Side-chain changes in a nanobody against a phosphomevalonate dehydratase small subunit-like protein

The site poses a problem of mixed chemistry: leucine, methionine and tyrosine side chains lie among lysines and glutamates, so a binder must cover nonpolar surface while accommodating nearby charges. The target is a phosphomevalonate dehydratase small subunit-like domain-containing protein from Thermoprotei, and the binder is a 112-residue nanobody. All structures and outcomes here are predictions from a structural model, and none has been verified by experiment.

Target sequence: MVIKYRIRTIVEGDVEGKGLVINQAVSFLGDLDPKNGVLLGKYLVKDLILFIPYGKGSTVGSYVIYGLKKYGNSPKAIVMSSADAVTITGCILADIPLFDGLPIEFFKKERMIERVRIKDNICEVFE

Starting nanobody: EVQLVESGGGLVQAGGSLRLSCVASGITISSSQMAWYRQPPGNERDWVATIYEDTTAYADSVKGRFTVSRDNAKNTLYLQMNSLEPEDTATYYCWDLNNSIWGQGTLVTVSS

Here is the predicted structure of the unmutated complex.
């Protein structure tokens, strides 16, 4: 079963891979360990398409996102309901593709997605 | 049915080692993030380690002493626990993200 979502491209990049869906707001300063690539003290994010509904917290969080690139733990992309300035800045610095515009209902259950494809402002979710 | 079964717990003296196993059936562990948690007596479950593909991460309290690994052919997750301390006493659970399931747990007791 494939579901197609129209999304807005903020940082360009065609990506395909497995997805990790997080069902809560993320404070990158507090919730992300960029050295180990661990989010919320349990999730590995490296090489996944990371779906988070929205970010929160201070502008310093952009440097934590950039830390993912420094330590080689970047996700393939980040996809949100609504992107915030901290996430946008961090993804620009880290060269991480960034998209938003997913309905909030998409994030109601944390899960892995077997295959995601993002191209031409379309996010295809295979699950 | 989807099932996770932990084993390898027991009583061990401080400084000793144990290897825990988690055998999965009805799922393929290589396609999921797999984790170990532990629940000390009378406390909440605490995250211990996560593995996905070739990437691992550890809680600070176990770093350098515990190693998570897997054997995809046996569909089995492992936790090698070295230099055990009394504070490591807990019931250890494996967890599978894809199905959001836990095993029954295996008790590890570390004595002085």
């Amino acid at each position: 079963m494939v579901i197609k979502y129209r999304i807005r491209t903020i940082v360009e990049g065609d990506v395909e891979g497995k997805g990790l869906v997080i069902n809560q707001a993320v404070s990158f300063l507090g919730d992300l360990d960029p050295k180990n690539g661990v989010l919320l003290g349990k999730y590995l994010v490296k090489d996944l398409i990371l779906f988070i509904p929205y970010g929160k917290g201070s502008t310093v969080g952009s440097y934590v996102i950039y830390g993912l690139k420094k330590y080689g733990n970047s996700p393939k992309a980040i996809v949100m309901s609504s992107a915030d300035a901290v996430t946008i800045t961090g993804c620009i610095l880290a060269d991480i593709p960034l998209f938003d515009g997913l309905p909030i209902e998409f994030f109601k259950k944390e899960r892995m997605i077997e295959r995601v494809r993002i191209k031409d402002n379309i996010c295809e979710v295979f699950e | 049915e989807v099932q996770l079964v932990e084993s390898g717990g027991g009583l061990v003296q401080a400084g000793g080692s144990l290897r825990l196993s988690c055998v999965a059936s009805g799922i393929t562990i290589s396609s999921s993030q797999m984790a170990w948690y532990r629940q000390p007596p009378g406390n909440e479950r605490d995250w211990v380690a996560t593995i996905y593909e070739d990437t691992t991460a550890y809680a600070d309290s176990v770093k350098g002493r515990f190693t998570v690994s897997r054997d995809n052919a046996k569909n089995t997750l492992y936790l090698q626990m070295n230099s055990l301390e009394p504070e490591d006493t807990a019931t250890y659970y494996c967890w599978d993200l894809n199905n959001s399931i836990w095993g029954q747990g295996t008790l590890v007791t570390v004595s002085s």

Numbering is sequential along each chain and follows no antibody scheme. At the start, binder Q33 (CDR1) and T50 (CDR2) hydrogen-bond to the backbone of target L44 and K42, respectively. Framework W47 covers target V38, G41 and K42, while binder Y52 and the CDR3 loop meet target Y43, L48 and M112. Each candidate carries mutations in the binder and is compared with the reference, the best design up to that point.

1. The candidate with S32->N in CDR1 and Y52->F in CDR2 is a poorer predicted binder. Position 32 makes no lasting contact in either form. Without its hydroxyl, the ring at 52 keeps target L48 but trades M112 for L44, and the backbone of binder S31 gains a hydrogen bond to target K18. Losing M112 may matter, but the two mutations cannot be separated.

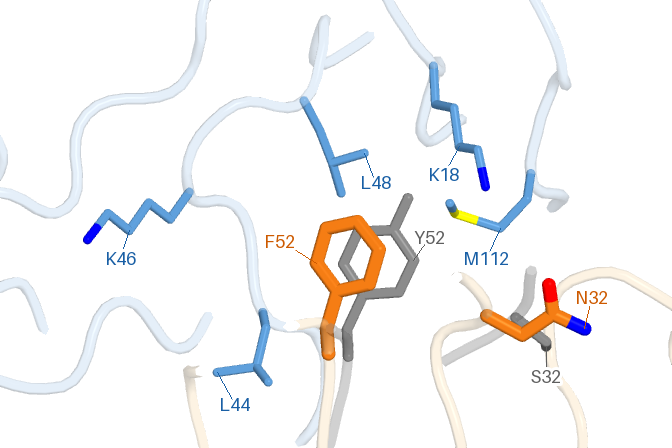
Y52->F and S32->N with target K18, L44, L48 and M112, showing old side chains in gray, new ones in orange and target residues in blue. Throughout, dashed lines are the polar contacts of just the one model drawn; the text follows the consensus of the predictions, so the two can differ.

2. Pairing S31->T with Y52->F leaves predicted binding about the same, and the reference stays. T31 only grazes target M112, while F52 rests against target L48 and M112 just as tyrosine does. The hydroxyl therefore appears dispensable for this packing.

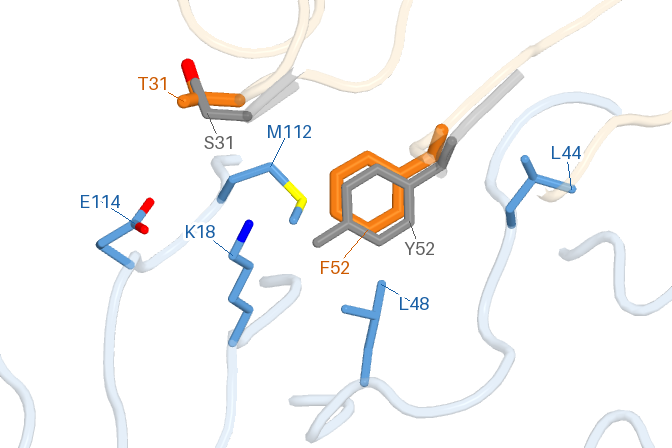
Y52->F and S31->T with target K18, L44, L48, M112 and E114.

3. With T55->L in CDR2 and L97->G in CDR3, the nanobody is expected to be a much weaker binder. The model cannot place it reliably. In the reference, T55 touches target L44, and L97 lies against target Y43 and M112. Glycine removes that nonpolar side chain and loosens the loop, a plausible cause, although the bulkier residue at 55 may contribute.

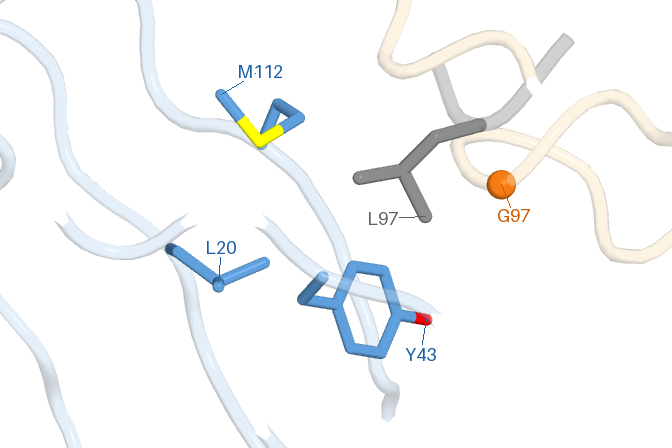
L97->G with target L20, Y43 and M112.

4. Y52->E with L97->R gives a far poorer predicted binder, with no dependable binding position. Both original side chains lie on nonpolar parts of the target, Y52 on L48 and M112, and L97 on Y43 and M112. Burying charges there would likely cost hydration with little in return.

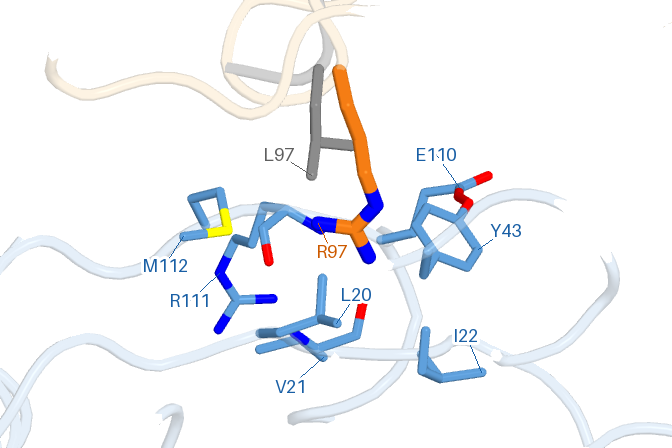
L97->R, laid onto the earlier design's pose, with target L20, Y43, E110, R111 and M112.

5. S100->R, alone in CDR3, is expected to make a weaker binder. Serine has no persistent contact, and arginine only brushes target K109 and E110. It forms no salt bridge, and any attraction to the glutamate may be offset by the lysine.

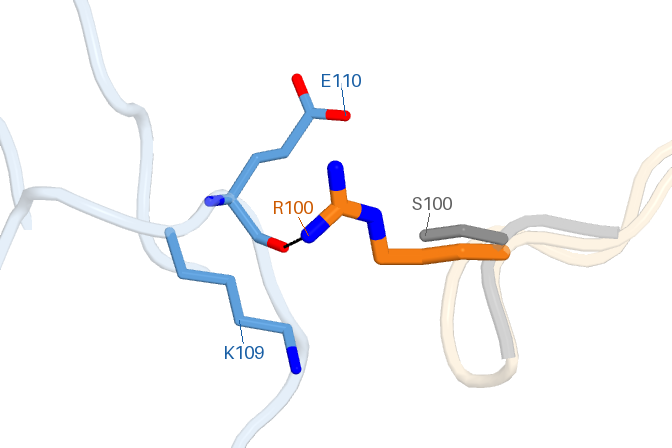
S100->R with target K109 and E110.

6. The candidate combining T50->R and Y52->Q in CDR2 is a much poorer predicted binder. Its placement is uncertain. The small T50 normally hydrogen-bonds to the backbone of target K42 and touches L44, so a long cation probably fits badly. Glutamine also gives up the ring that covers target L48 and M112.

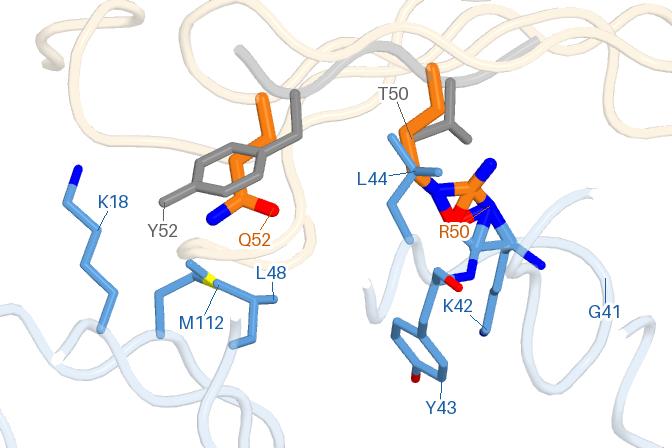
T50->R and Y52->Q with target K18, K42, Y43, L44, L48 and M112.

7. W95->M, at the base of CDR3, is expected to give a stronger binder, and this candidate becomes the reference. Tryptophan touches target Y43, whereas methionine makes no regular target contact. Instead, binder Q33 now reaches Y43 and binder L97 reaches target K42. The smaller, flexible side chain may let its neighbors settle against the target.

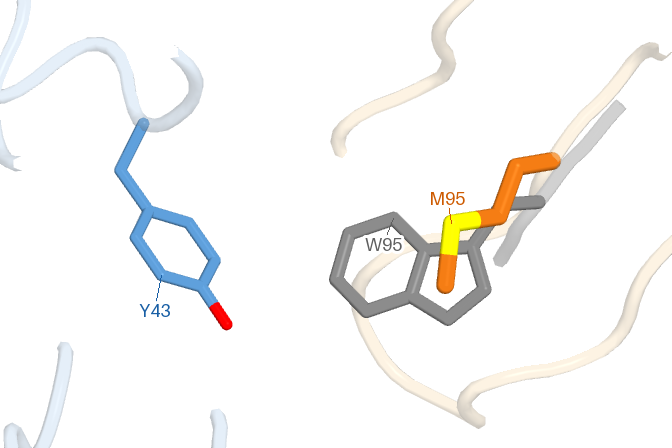
W95->M with target Y43.

8. Y52->I together with A57->S in CDR2 yields a far poorer predicted binder. No reliable complex emerges. In the reference, Y52 lies against target L48, and A57 sits at the fringe of target N36, V38 and L44. Isoleucine is nonpolar but lacks a flat ring, and serine adds polarity near nonpolar side chains; either could be responsible.

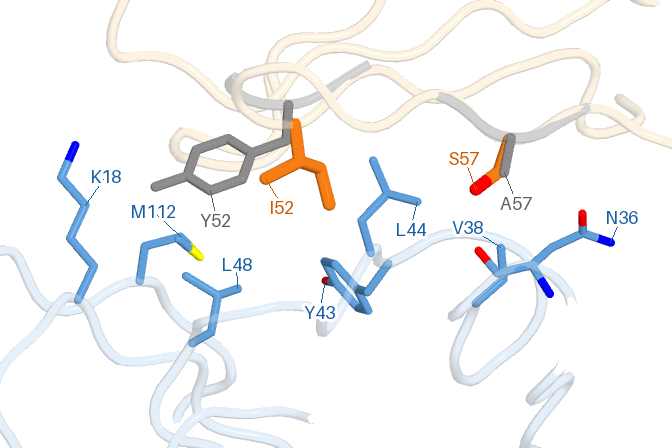
Y52->I and A57->S, laid onto the earlier design's pose, with target K18, N36, V38, L44, L48 and M112.

9. I51->E with Y52->F produces a better predicted binder, and both mutations are carried forward. Position 51 only skims target L44 before and after. The ring at 52 extends from target L48 alone to K18, L48 and M112, a nonpolar patch that includes the lysine's hydrocarbon stem. Since Y52->F brings no gain in candidates 1 and 2, any benefit may depend on E51 or M95.

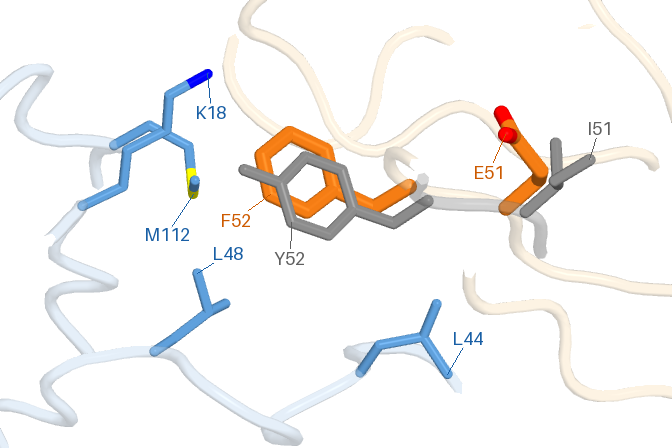
Y52->F and I51->E with target K18, L44, L48 and M112.

10. The candidate with S31->G and T50->V is expected to be a much weaker binder. It adopts a different pose, with V50 against target T89 and I92. Valine resembles threonine in shape but lacks the hydroxyl, and the hydrogen bond to the target K42 backbone disappears. That bond may fix the binder's position, although glycine also gives up the light contact of S31 with target M112 and E114.

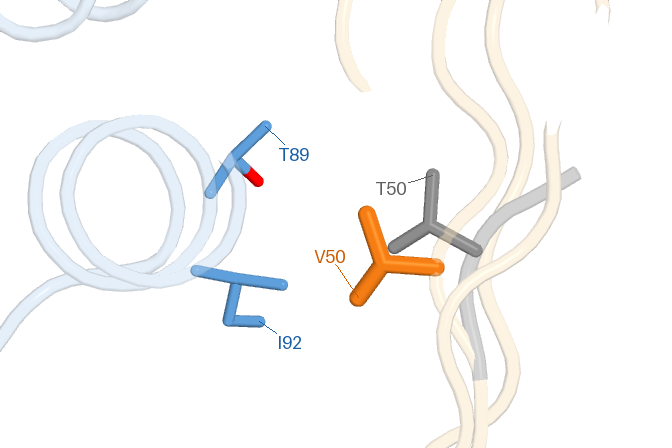
T50->V with target T89 and I92, the old binder laid onto the new pose.

11. F52->I on its own makes a far poorer predicted binder. The model finds no trustworthy arrangement once the ring against target K18, L48 and M112 is gone. This single mutation suggests that hydrophobicity is insufficient here and that aromatic shape or reach is needed, consistent with candidates 4, 6 and 8.

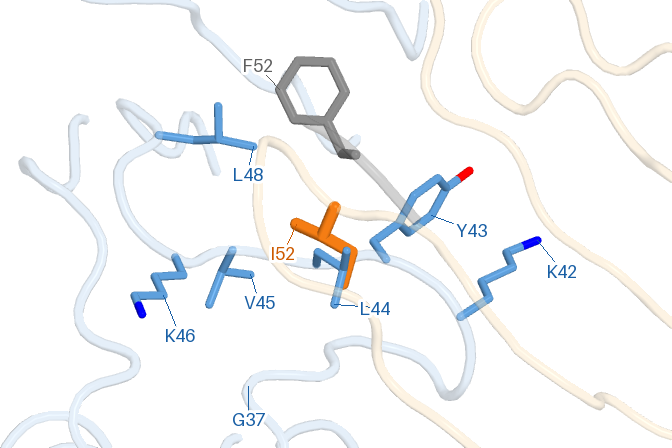
F52->I, laid onto the earlier design's pose, with target K42, Y43, L44, K46 and L48.

12. With E53->R in CDR2 and L97->I, the design is expected to be a much weaker binder. In the reference, E53 forms a salt bridge with target K18; arginine replaces it with a like charge and only glancing contact with target K18, D47 and L48. I97 keeps target K42 and Y43, but binder W47 loses K42. Charge reversal is a likely, though not isolated, cause.

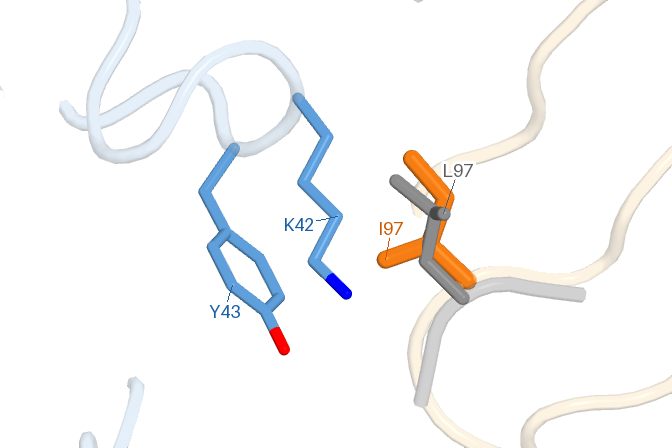
L97->I with target K42 and Y43.

13. F52->Y and M95->W, which restore two starting residues, give a far poorer predicted binder. Y52 retains only target L48, and W95 just grazes target Y43 and E110. Binder L97 shifts from target K42 to M112, and W47 gains target G41. The salt bridge from E53 to target K18 is lost, as is a hydrogen bond from framework K63 to target N36. E51 remains, so it does not sustain the predicted gain alone.

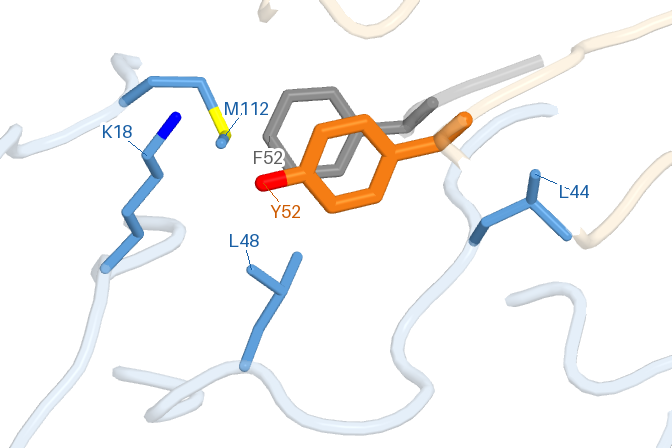
F52->Y with target K18, L44, L48 and M112.

14. The candidate carrying A57->L and N98->T is expected to be a much weaker binder, and its binding mode is unresolved. Leucine may crowd the space that A57 occupies beside target N36, V38 and L44. Threonine may also disturb the contact of N98, in CDR3, with target M112.

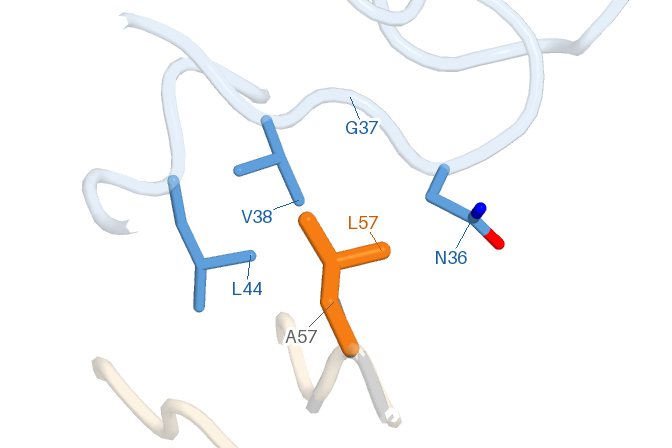
A57->L, laid onto the earlier design's pose, with target N36, G37, V38 and L44.

15. S31->W with L97->V is a far poorer predicted binder. W31 lies against target E114, binder E53 adds contact with target K18, and V97 still meets target K42 and Y43. As in candidate 12, however, binder W47 loses K42. Branching close to the backbone at 97 may shift the interface, but the contacts do not explain so large a drop.

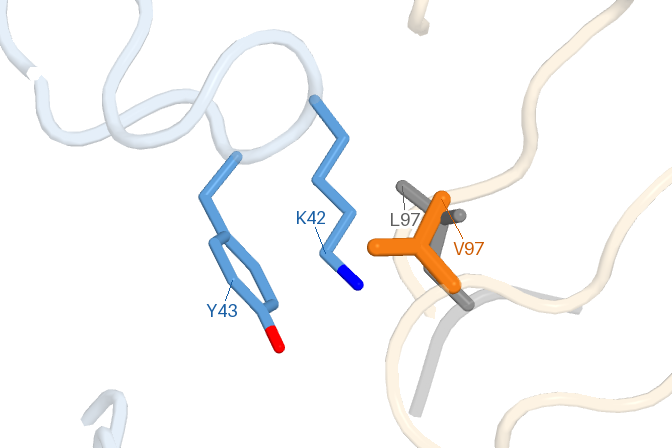
L97->V with target K42 and Y43.

16. N98->D alone is expected to make a much weaker binder. Aspartate keeps target M112 and forms a salt bridge with target K18, but sits near the like charge of target E114. Binder E53 loses its own bridge to K18, and F52 loses M112. New contacts from the S31 backbone to target K18 and from W47 to target G41 do not compensate. The added acid seems to displace an existing partner while introducing repulsion.

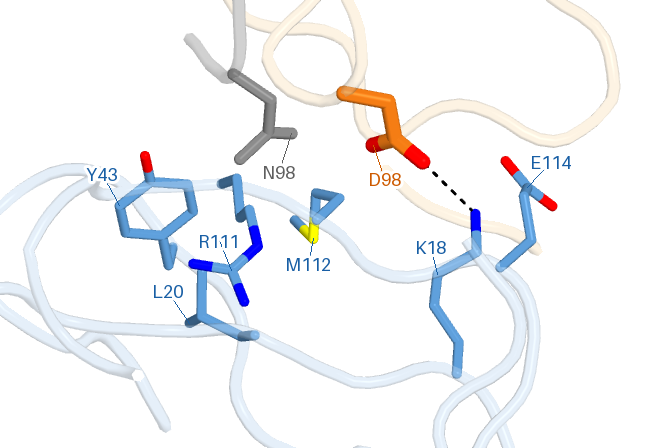
N98->D with target K18, L20, Y43, R111, M112 and E114.

17. T56->S in CDR2 with N98->L gives a better predicted binder, which becomes the reference. Position 56 stays marginal to target L44. Where asparagine meets only target M112, leucine nestles among Y43, E110, R111 and M112, probably using the nonpolar portions of the charged residues. Binder E53 gains packing with target K18, and T55 with target K46. The contacts point to L98, although its effect is not isolated.

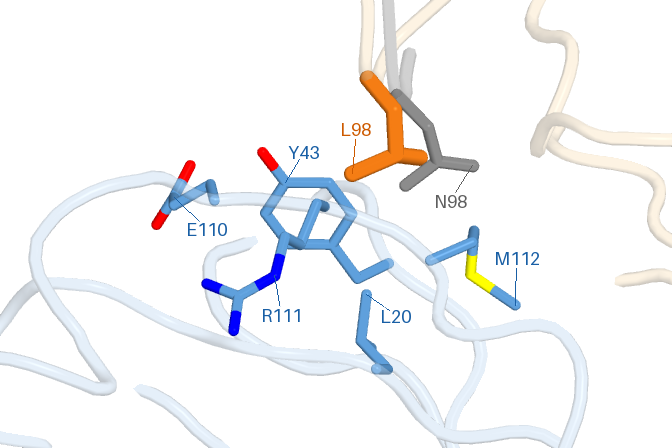
N98->L with target L20, Y43, E110, R111 and M112.

Candidate 17 is the best design overall, carrying I51->E, Y52->F, T56->S, W95->M and N98->L. It is expected to be a much stronger binder than the starting nanobody, and its interface is modelled with confidence.

Final nanobody: EVQLVESGGGLVQAGGSLRLSCVASGITISSSQMAWYRQPPGNERDWVATEFEDTSAYADSVKGRFTVSRDNAKNTLYLQMNSLEPEDTATYYCMDLLNSIWGQGTLVTVSS

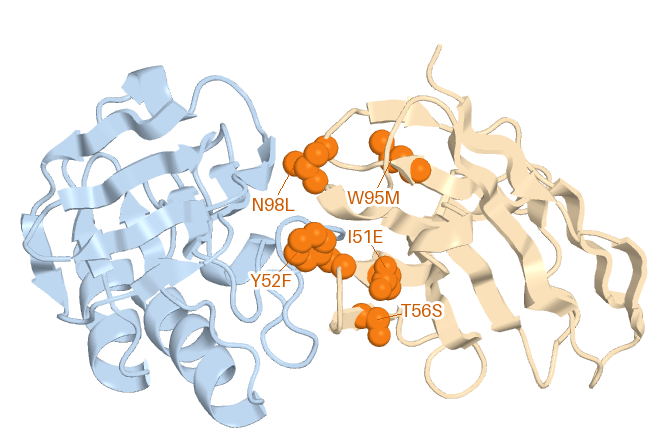
The final complex, with the target in pale blue, the binder in pale orange and side chains that differ from the start as orange spheres.

For this target, the predictions favor nonpolar packing held in place by well-positioned polar groups. Binder position 52 needs an aromatic ring, phenylalanine in the final context, against target K18, L48 and M112. Leucines at 97 and 98 cover target K42, Y43 and the stretch from E110 to M112, with methionine preferred to tryptophan at 95. Framework W47 covers target V38 and K42, and T55 meets target L44 and K46. The favored polar contacts are Q33 and T50 to the backbone of target L44 and K42, E53 to target K18, and K63 to target N36.

Single mutations argue against isoleucine at binder position 52, aspartate at 98 and arginine at 100. Paired mutations argue, less directly, against replacing T50, A57 or L97 and against reversing the charge at 53. An added contact, even a salt bridge, is not favored when it comes at the expense of established ones.